# Pairing a minibinder with the sheet of a ChsH2 OB-fold domain

An exposed β-strand poses two chemical problems at once: its backbone needs hydrogen-bond partners, and the nonpolar side chains beside it need a cover that fits. The target, a ChsH2 C-terminal OB-fold domain-containing protein from Burkholderiales, offered such a site to an 87-residue minibinder. Nothing was measured, and every structure and outcome here came from a predictive model.

Target sequence: MFEKPSSSPLAQPFVDGLSKRQLMFQRCEVCAKAQTLARYACQFCGTETLRWYESKGNGKVYSVTQVGRAPSESFKALVPYALAIVSLDEGFKLMGHTRNGVVIGDRVVAHYFEHDGQVLLRFEIASKPE

Starting binder: MNEDDIELADNYVYFKFEDGEYGMAIFFKDADGNVVVVAFFTYKDDKVEIEFMMAMEGSTYEEVEEAVSSVDKEEVEKAIEEWKKEQ

Predicted structure:
């Protein structure tokens, strides 16, 4: 008998957040460290005390690479495209799309675009003054 | 288990970090070919660790965790080492 909700994965707040153009992340209530989607417990102290928070989406490009061969048919239309690992100011890292020409060290901010009915995360250069 | 909705895609994306660390993104696809999980591994000081996972709509945590845990870290290390030689 299936009494457990099998459609409520640990990453659901992140997925739901993207559709609302929000970047969600977890922080441990015991050690206060921000972290990217952990398996089910804090990767630093092992407690099951992770809570979800919304990131402001500001960060710095930690690494960037260009994809010339897509992992799926859906992404073939985007090739060539760039992927970045971004260090978010809250203290966690995340992978997202970015613009060609972005380099390590660039300041970026989370943006969102729709592709094949999904909202995807894209980091854009954040060099503009208010 | 291994005939579940999620399977490993056949291509990887490699990253180089500024501290001489390396990384590798592995993609998992559902039966329709949509990427539903990205697992990112780091390689530093001869150790491979999973740094983060990103789950897309349509996957469950249990499916994701089982698929990612099936990844052989020694194969990740070998793949990164081979890629380093091509740089």
């Amino acid at each position: 008998m299936f009494e457990k909700p099998s459609s409520s994965p640990l990453a659901q707040p992140f997925v739901d957040g993207l559709s609302k153009r929000q970047l969600m992340f977890q922080r441990c209530e015991v050690c206060a460290k921000a972290q990217t989607l952990a398996r089910y417990a804090c990767q630093f102290c092992g407690t099951e005390t992770l809570r979800w928070y919304e990131s402001k989406g500001n960060g710095k490009v930690y690494s960037v690479t260009q994809v010339g061969r897509a992992p799926s048919e859906s992404f073939k239309a985007l090739v060539p495209y760039a992927l970045a690992i971004v260090s978010l100011d809250e203290g966690f890292k995340l992978m997202g799309h970015t613009r060609n020409g972005v380099v390590i060290g660039d300041r970026v901010v989370a943006h969102y675009f729709e592709h094949d009915g999904q909202v995807l995360l894209r980091f854009e250069i954040a060099s503009k003054p208010e | 288990m291994n005939e579940d909705d999620i399977e490993l895609a056949d291509n990887y994306v490699y990253f180089k970090f500024e501290d001489g660390e390396y990384g590798m993104a592995i993609f998992f696809k559902d039966a329709d070919g949509n990427v539903v999980v990205v697992a990112f591994f780091t390689y530093k000081d001869d150790k491979v660790e999973i740094e983060f996972m990103m789950a897309m709509e349509g996957s469950t945590y249990e499916e994701v965790e089982e698929a990612v845990s099936s990844v052989d870290k020694e194969e990740v290390e070998k793949a990164i080492e081979e890629w380093k030689k091509e740089q």

Binder Y14 and K16 formed backbone hydrogen bonds with target T65 and S63, while the face of the binder's sheet covered target I85 and M95. Each variant was built from, and compared with, the best design so far, called the reference.

## The edge strand

The first swap, V13Q, replaced a binder valine in strand 1 that lay against target T65, V67 and L83. Computationally, the variant bound comparably to the reference and was not kept. Glutamine retained only V67, and a few contacts elsewhere lapsed, suggesting some slack in this packing.

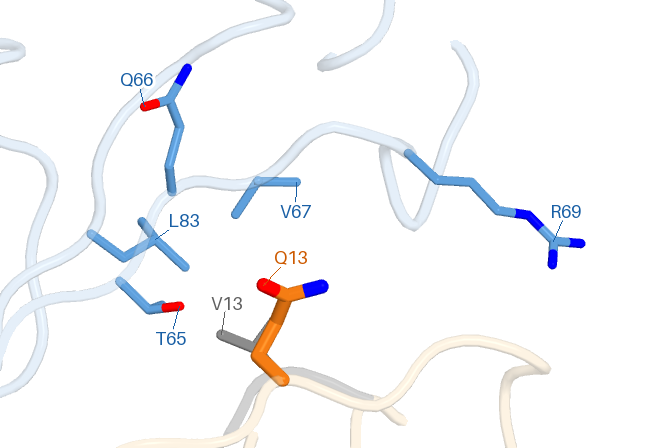
Binder swap V13Q near target T65, V67 and L83, with the old side chain gray, the new one orange and target residues blue. Only one of the repeated predictions is pictured each time, with dashes for its possible hydrogen bonds; the text follows the consensus of the predictions, so the two can differ.

V13L put a larger hydrocarbon in place of the same valine. This variant showed reduced predicted binding and could not be placed reliably on the target. Leucine's forked tip may have crowded a space that flexible glutamine could turn away from.

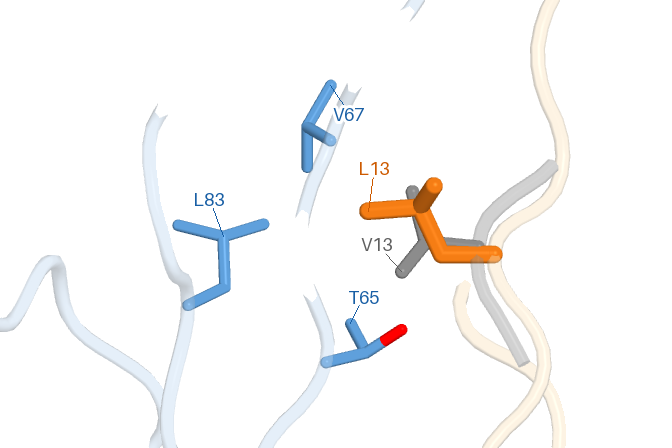
V13L beside target T65, V67 and L83.

## Strand 4 and the rim

E3D and M54Q came together. Binder E3 had no lasting contact, while M54, in strand 4, touched target F14, L94 and M95. The prediction was enhanced binding, and the variant became the reference. D3 stayed clear of the target, but Q54 kept L94 and M95 and added a hydrogen bond to the M95 backbone. That bond was the likelier cause, although neither swap was tested alone.

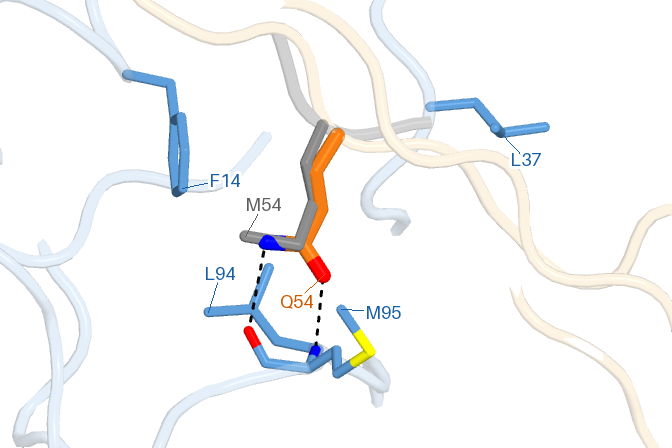
M54Q among target F14, L37, L94 and M95.

N34K changed a binder loop residue with no regular target partner. It was expected to leave binding as it was, and the reference stood. The lysine grazed target Q118, which also gained a hydrogen bond from binder E57; both contacts were perhaps too exposed to matter.

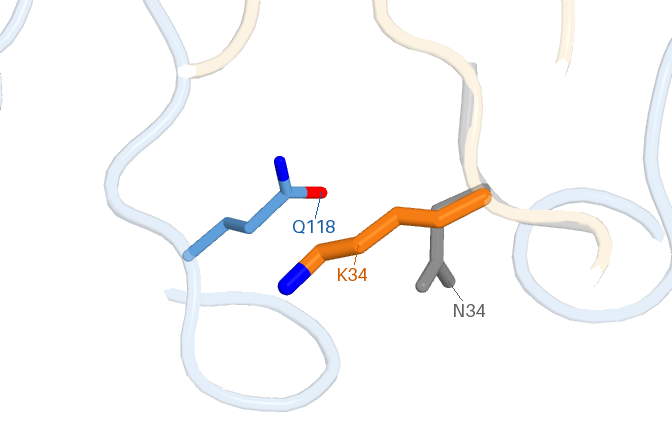
N34K near target Q118.

E62L replaced a glutamate in the binder's helix 1 that brushed target P5, S6 and S7. The likely result was no change in binding, and the swap was dropped. Leucine made no persistent contact, presumably finding little to cover on this mostly polar loop.

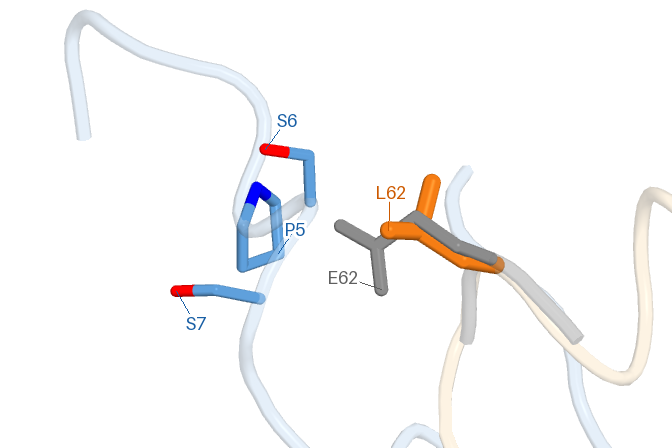
E62L near target P5, S6 and S7.

N34K then returned with M56Y and Y61E. Binder N34 had been free, M56 had skimmed target V15, and Y61 had rested on target L10 and Y40. The predicted effect on affinity was strongly beneficial, and all three swaps entered the reference. K34 met target Q118, Y56 reached L120, and E61 lightly touched S8 and P9. Since N34K alone had been neutral, the gain probably required the new ring at 56, the smaller polar residue at 61, or some combination.

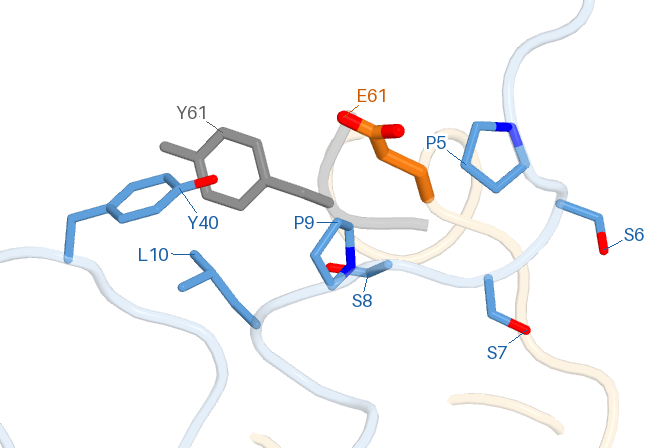
Y61E beside target P5 through L10 and Y40.

## The face of the sheet

F17N exchanged a strand 1 ring lying against target Y62 and S63 for a small amide. In the model, the variant compared very unfavorably with the reference. No trustworthy complex emerged, probably because asparagine could not replace the ring's broad nonpolar surface.

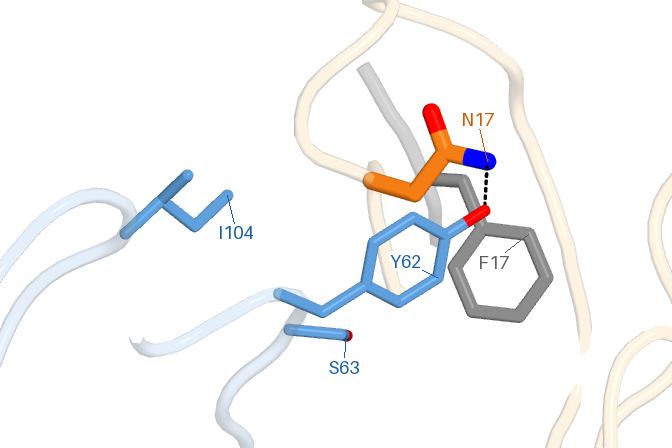
F17N with target Y62, S63 and I104.

F15H was paired with K34R. Binder F15 nestled among target S63, V64, T65, L83, A84, I85 and M95, while K34 touched Q118. The variant showed sharply reduced predicted binding and no dependable arrangement. Burying histidine's polar nitrogens seemed the likelier fault, though the arginine could not be cleared.

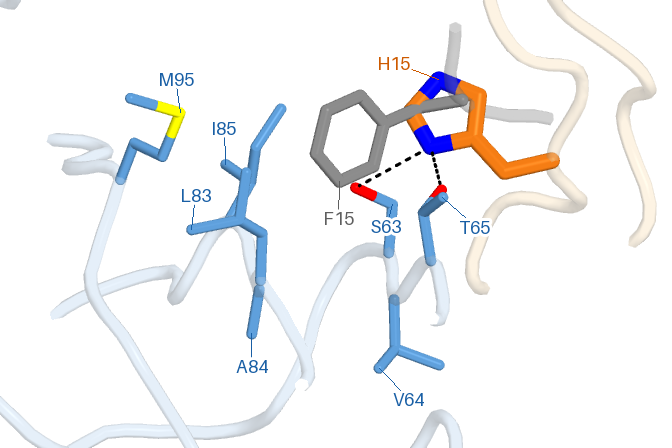
F15H amid target S63, T65, L83, I85 and M95.

F15L, F52Y and Q54I altered that pocket residue and two in strand 4. Binder F52 had covered target I85, K93, L94 and M95, and Q54 had touched F14, L94 and M95 and bonded to the M95 backbone. Binding was predicted to fall steeply, and the placement became uncertain. Leucine may have underfilled the pocket, and isoleucine could not make glutamine's hydrogen bond, but the three effects were inseparable.

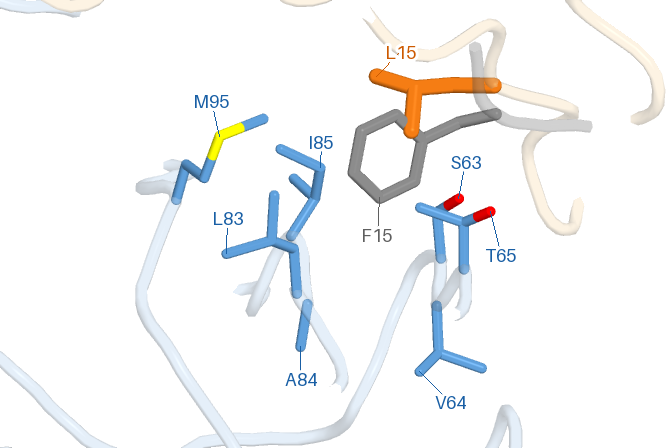
F15L amid target S63, T65, L83, I85 and M95.

The next variant carried F27M, K29R and E51L. In the binder's strand 2, F27 touched target P71 and M95, and K29 bonded to the P71 backbone; in strand 4, E51 formed a salt bridge with target K93. These swaps were expected to weaken binding greatly, and no convincing complex formed. Losing the ring, losing the charge pair or reshaping the hydrogen-bond donor could each have contributed.

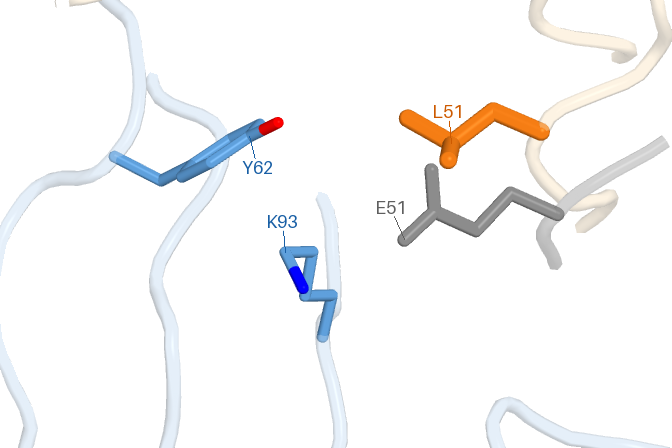
E51L near target Y62 and K93.

F27Y, made alone, added a hydroxyl to the binder ring that touched target P71 and M95. Better binding was the likely result, and this variant became the reference. Y27 kept P71 but left M95; binder A25 now met M95 and V35 met P71, while V13 lost L83. No hydrogen bond appeared for the hydroxyl, so the benefit may have come from the sheet settling differently.

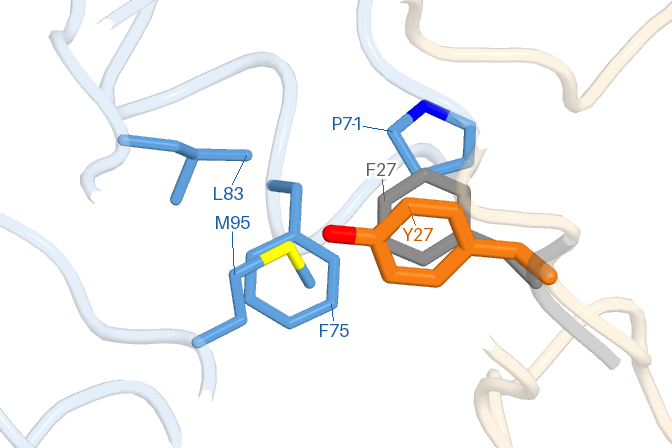
F27Y among target P71, F75, L83 and M95.

F15N and F17N were combined with E66R. Binder F15 occupied its pocket, F17 lay against target Y62, S63 and I85, and the helical E66 had no regular partner. The computed effect on affinity was severely detrimental, with no reliable binding geometry. Replacing both rings with amides probably stripped away too much nonpolar surface, although F17N might have sufficed.

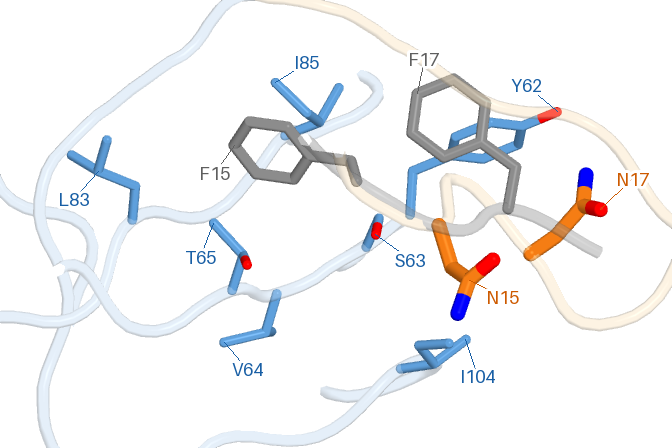
F15N and F17N near target Y62, S63, T65 and I85, with the variant laid onto the earlier design's pose.

V13Y, Q54W and S59T enlarged three binder side chains. V13 had touched target V67, Q54 had met F14, L94 and M95, and S59 had shared a backbone hydrogen bond with S8. Computationally, the variant bound far less favorably than the reference, and its position was unresolved. Either new ring may have crowded the interface, and tryptophan may have forfeited Q54's bond to M95.

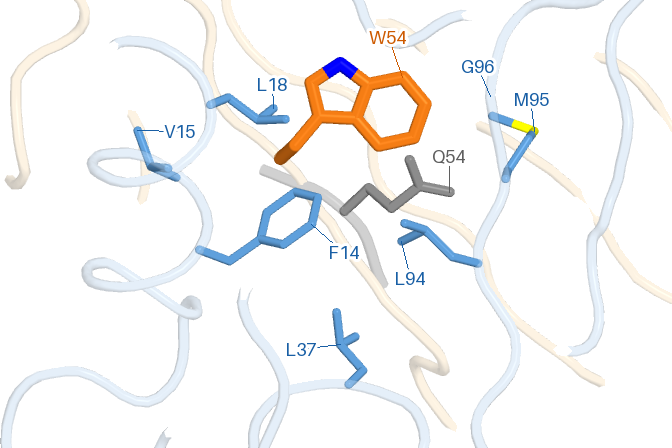
Q54W among target F14, L37, L94 and M95.

## The loops and strand 1

G58P and S59V changed the binder loop after strand 4, where G58 grazed target S7 and S59 bonded to S8. The variant showed essentially unchanged predicted binding and was set aside. P58 reached target P9, Q12 and V15, and the backbone bond from position 59 moved to L10. Binder A9 and N11 gained contacts around target R69 to P71, while K29 and V35 lost P71 and E61 lost S8. Gains and losses apparently balanced.

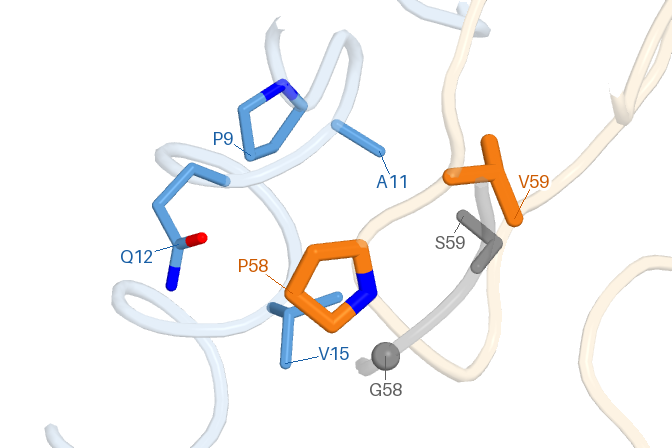
G58P and S59V near target P9, A11, Q12 and V15, with the old binder laid onto the new pose.

D10G, at a binder loop position without lasting contacts, accompanied F17N, which removed the ring from target Y62, S63 and I85. The prediction was much poorer binding, without a credible complex. Glycine may have loosened the loop, but the earlier F17N result already offered an explanation.

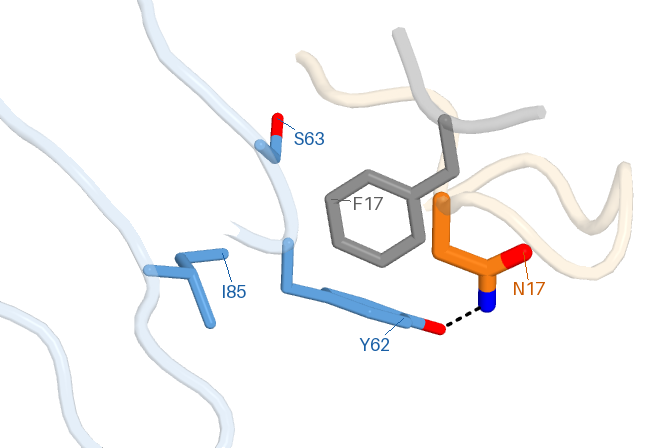
F17N beside target Y62, S63 and I85.

F17N was then made alone in the current reference, at the same contacts. It was again expected to weaken binding drastically, and the binder found no assured position. The intervening F27Y swap had evidently not made this ring dispensable.

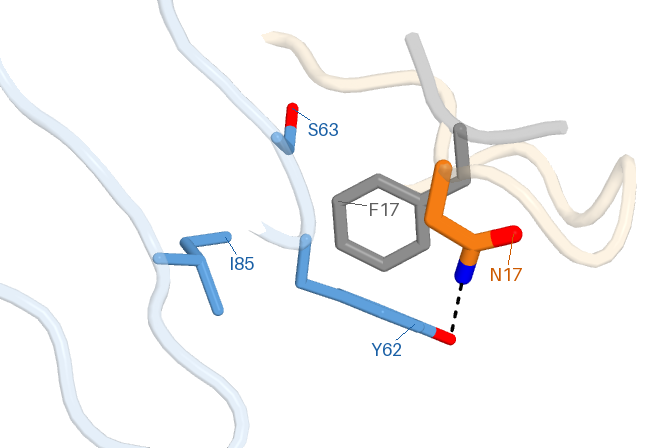
F17N, as a single swap, beside target Y62, S63 and I85.

## Strand 4 beside target K93

E51L and F52Y altered neighboring binder residues: E51 paired with target K93, and F52 covered I85, K93, L94 and M95. Much worse binding was the likely result. L51 still touched K93 but could form no salt bridge. Y52 left I85 and K93 and bonded to the M95 backbone, while binder Q54 lost that bond and its contacts with L94 and M95. The tyrosine may have displaced the glutamine, compounding the lost charge pair.

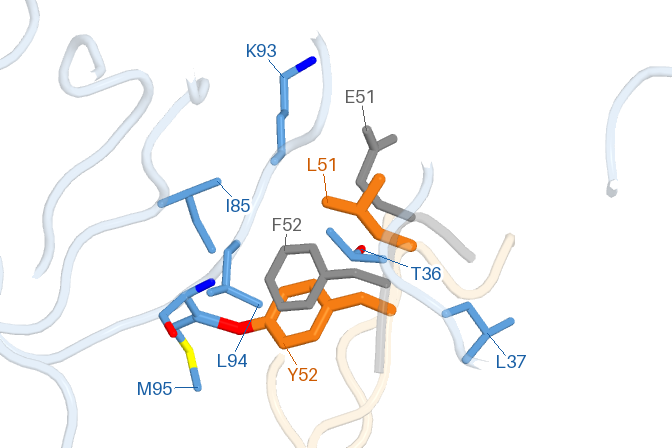
F52Y and E51L near target I85, K93, L94 and M95.

E21G, E51Q and F52D changed the same pair, along with binder E21, which had hydrogen-bonded to target Y62. The predicted effect on affinity was detrimental, though less severely so. G21 lost its contact and Q51 only brushed target T36. D52 bonded to T36 and kept L94 but left I85, K93 and M95, and binder Q54 lost its packing against M95. One new polar bond probably could not repay these losses. The contacts did not explain why this more drastic change cost less.

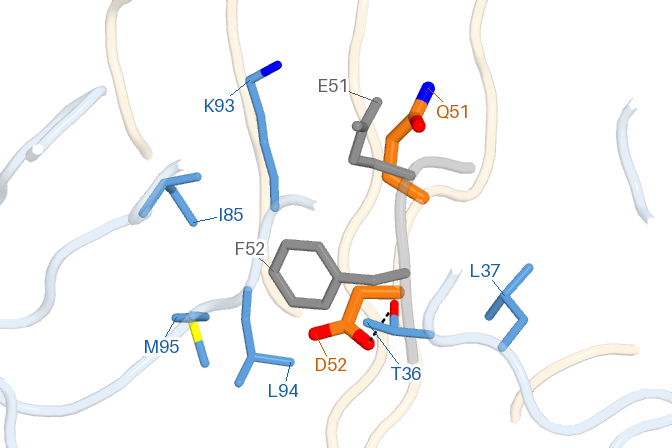
F52D and E51Q near target T36, I85, K93, L94 and M95.

## What the target wants

The best design carried E3D, F27Y, N34K, M54Q, M56Y and Y61E. It was predicted to bind far better than the starting binder, with a confidently modelled interface.

Final binder: MNDDDIELADNYVYFKFEDGEYGMAIYFKDADGKVVVVAFFTYKDDKVEIEFMQAYEGSTEEEVEEAVSSVDKEEVEKAIEEWKKEQ

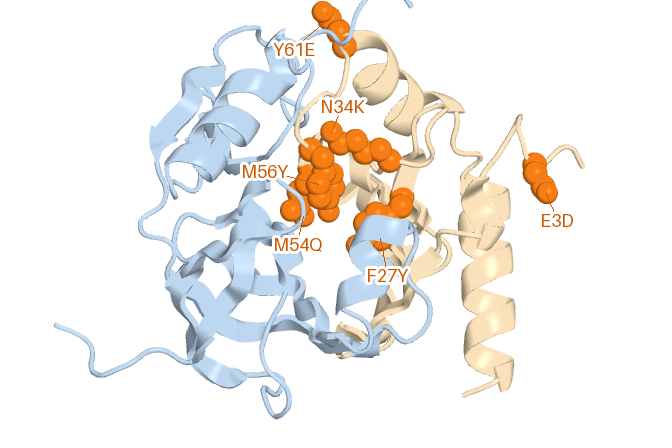
The final complex, with the target pale blue, the binder pale orange and side chains that differ from the start as orange spheres.

The predictions favored a binder strand paired with target S63 and T65, backed by phenylalanines at binder positions 15, 17 and 52 around target I85 and M95. The evidence was firmest for F17, since F15 and F52 were changed only alongside other residues. Tyrosine was preferred to phenylalanine at 27, against target P71.

Around this core, the favored designs placed polar groups beside specific partners: binder Q54 at the target M95 backbone and E51 at target K93. Binder Y56, against target F75 and L120, and E61, near S8 and P9, arrived together with K34 in the largest gain, so their separate worth remained unknown.

The predictions argued against leucine at binder position 13, where valine or glutamine served, and against asparagine at 17. With less certainty, they also disfavored replacing F15 or F52, removing the charge at 51, or putting bulky hydrophobic residues at 54. Added hydrocarbon at 58, 59 and 62 brought no predicted benefit.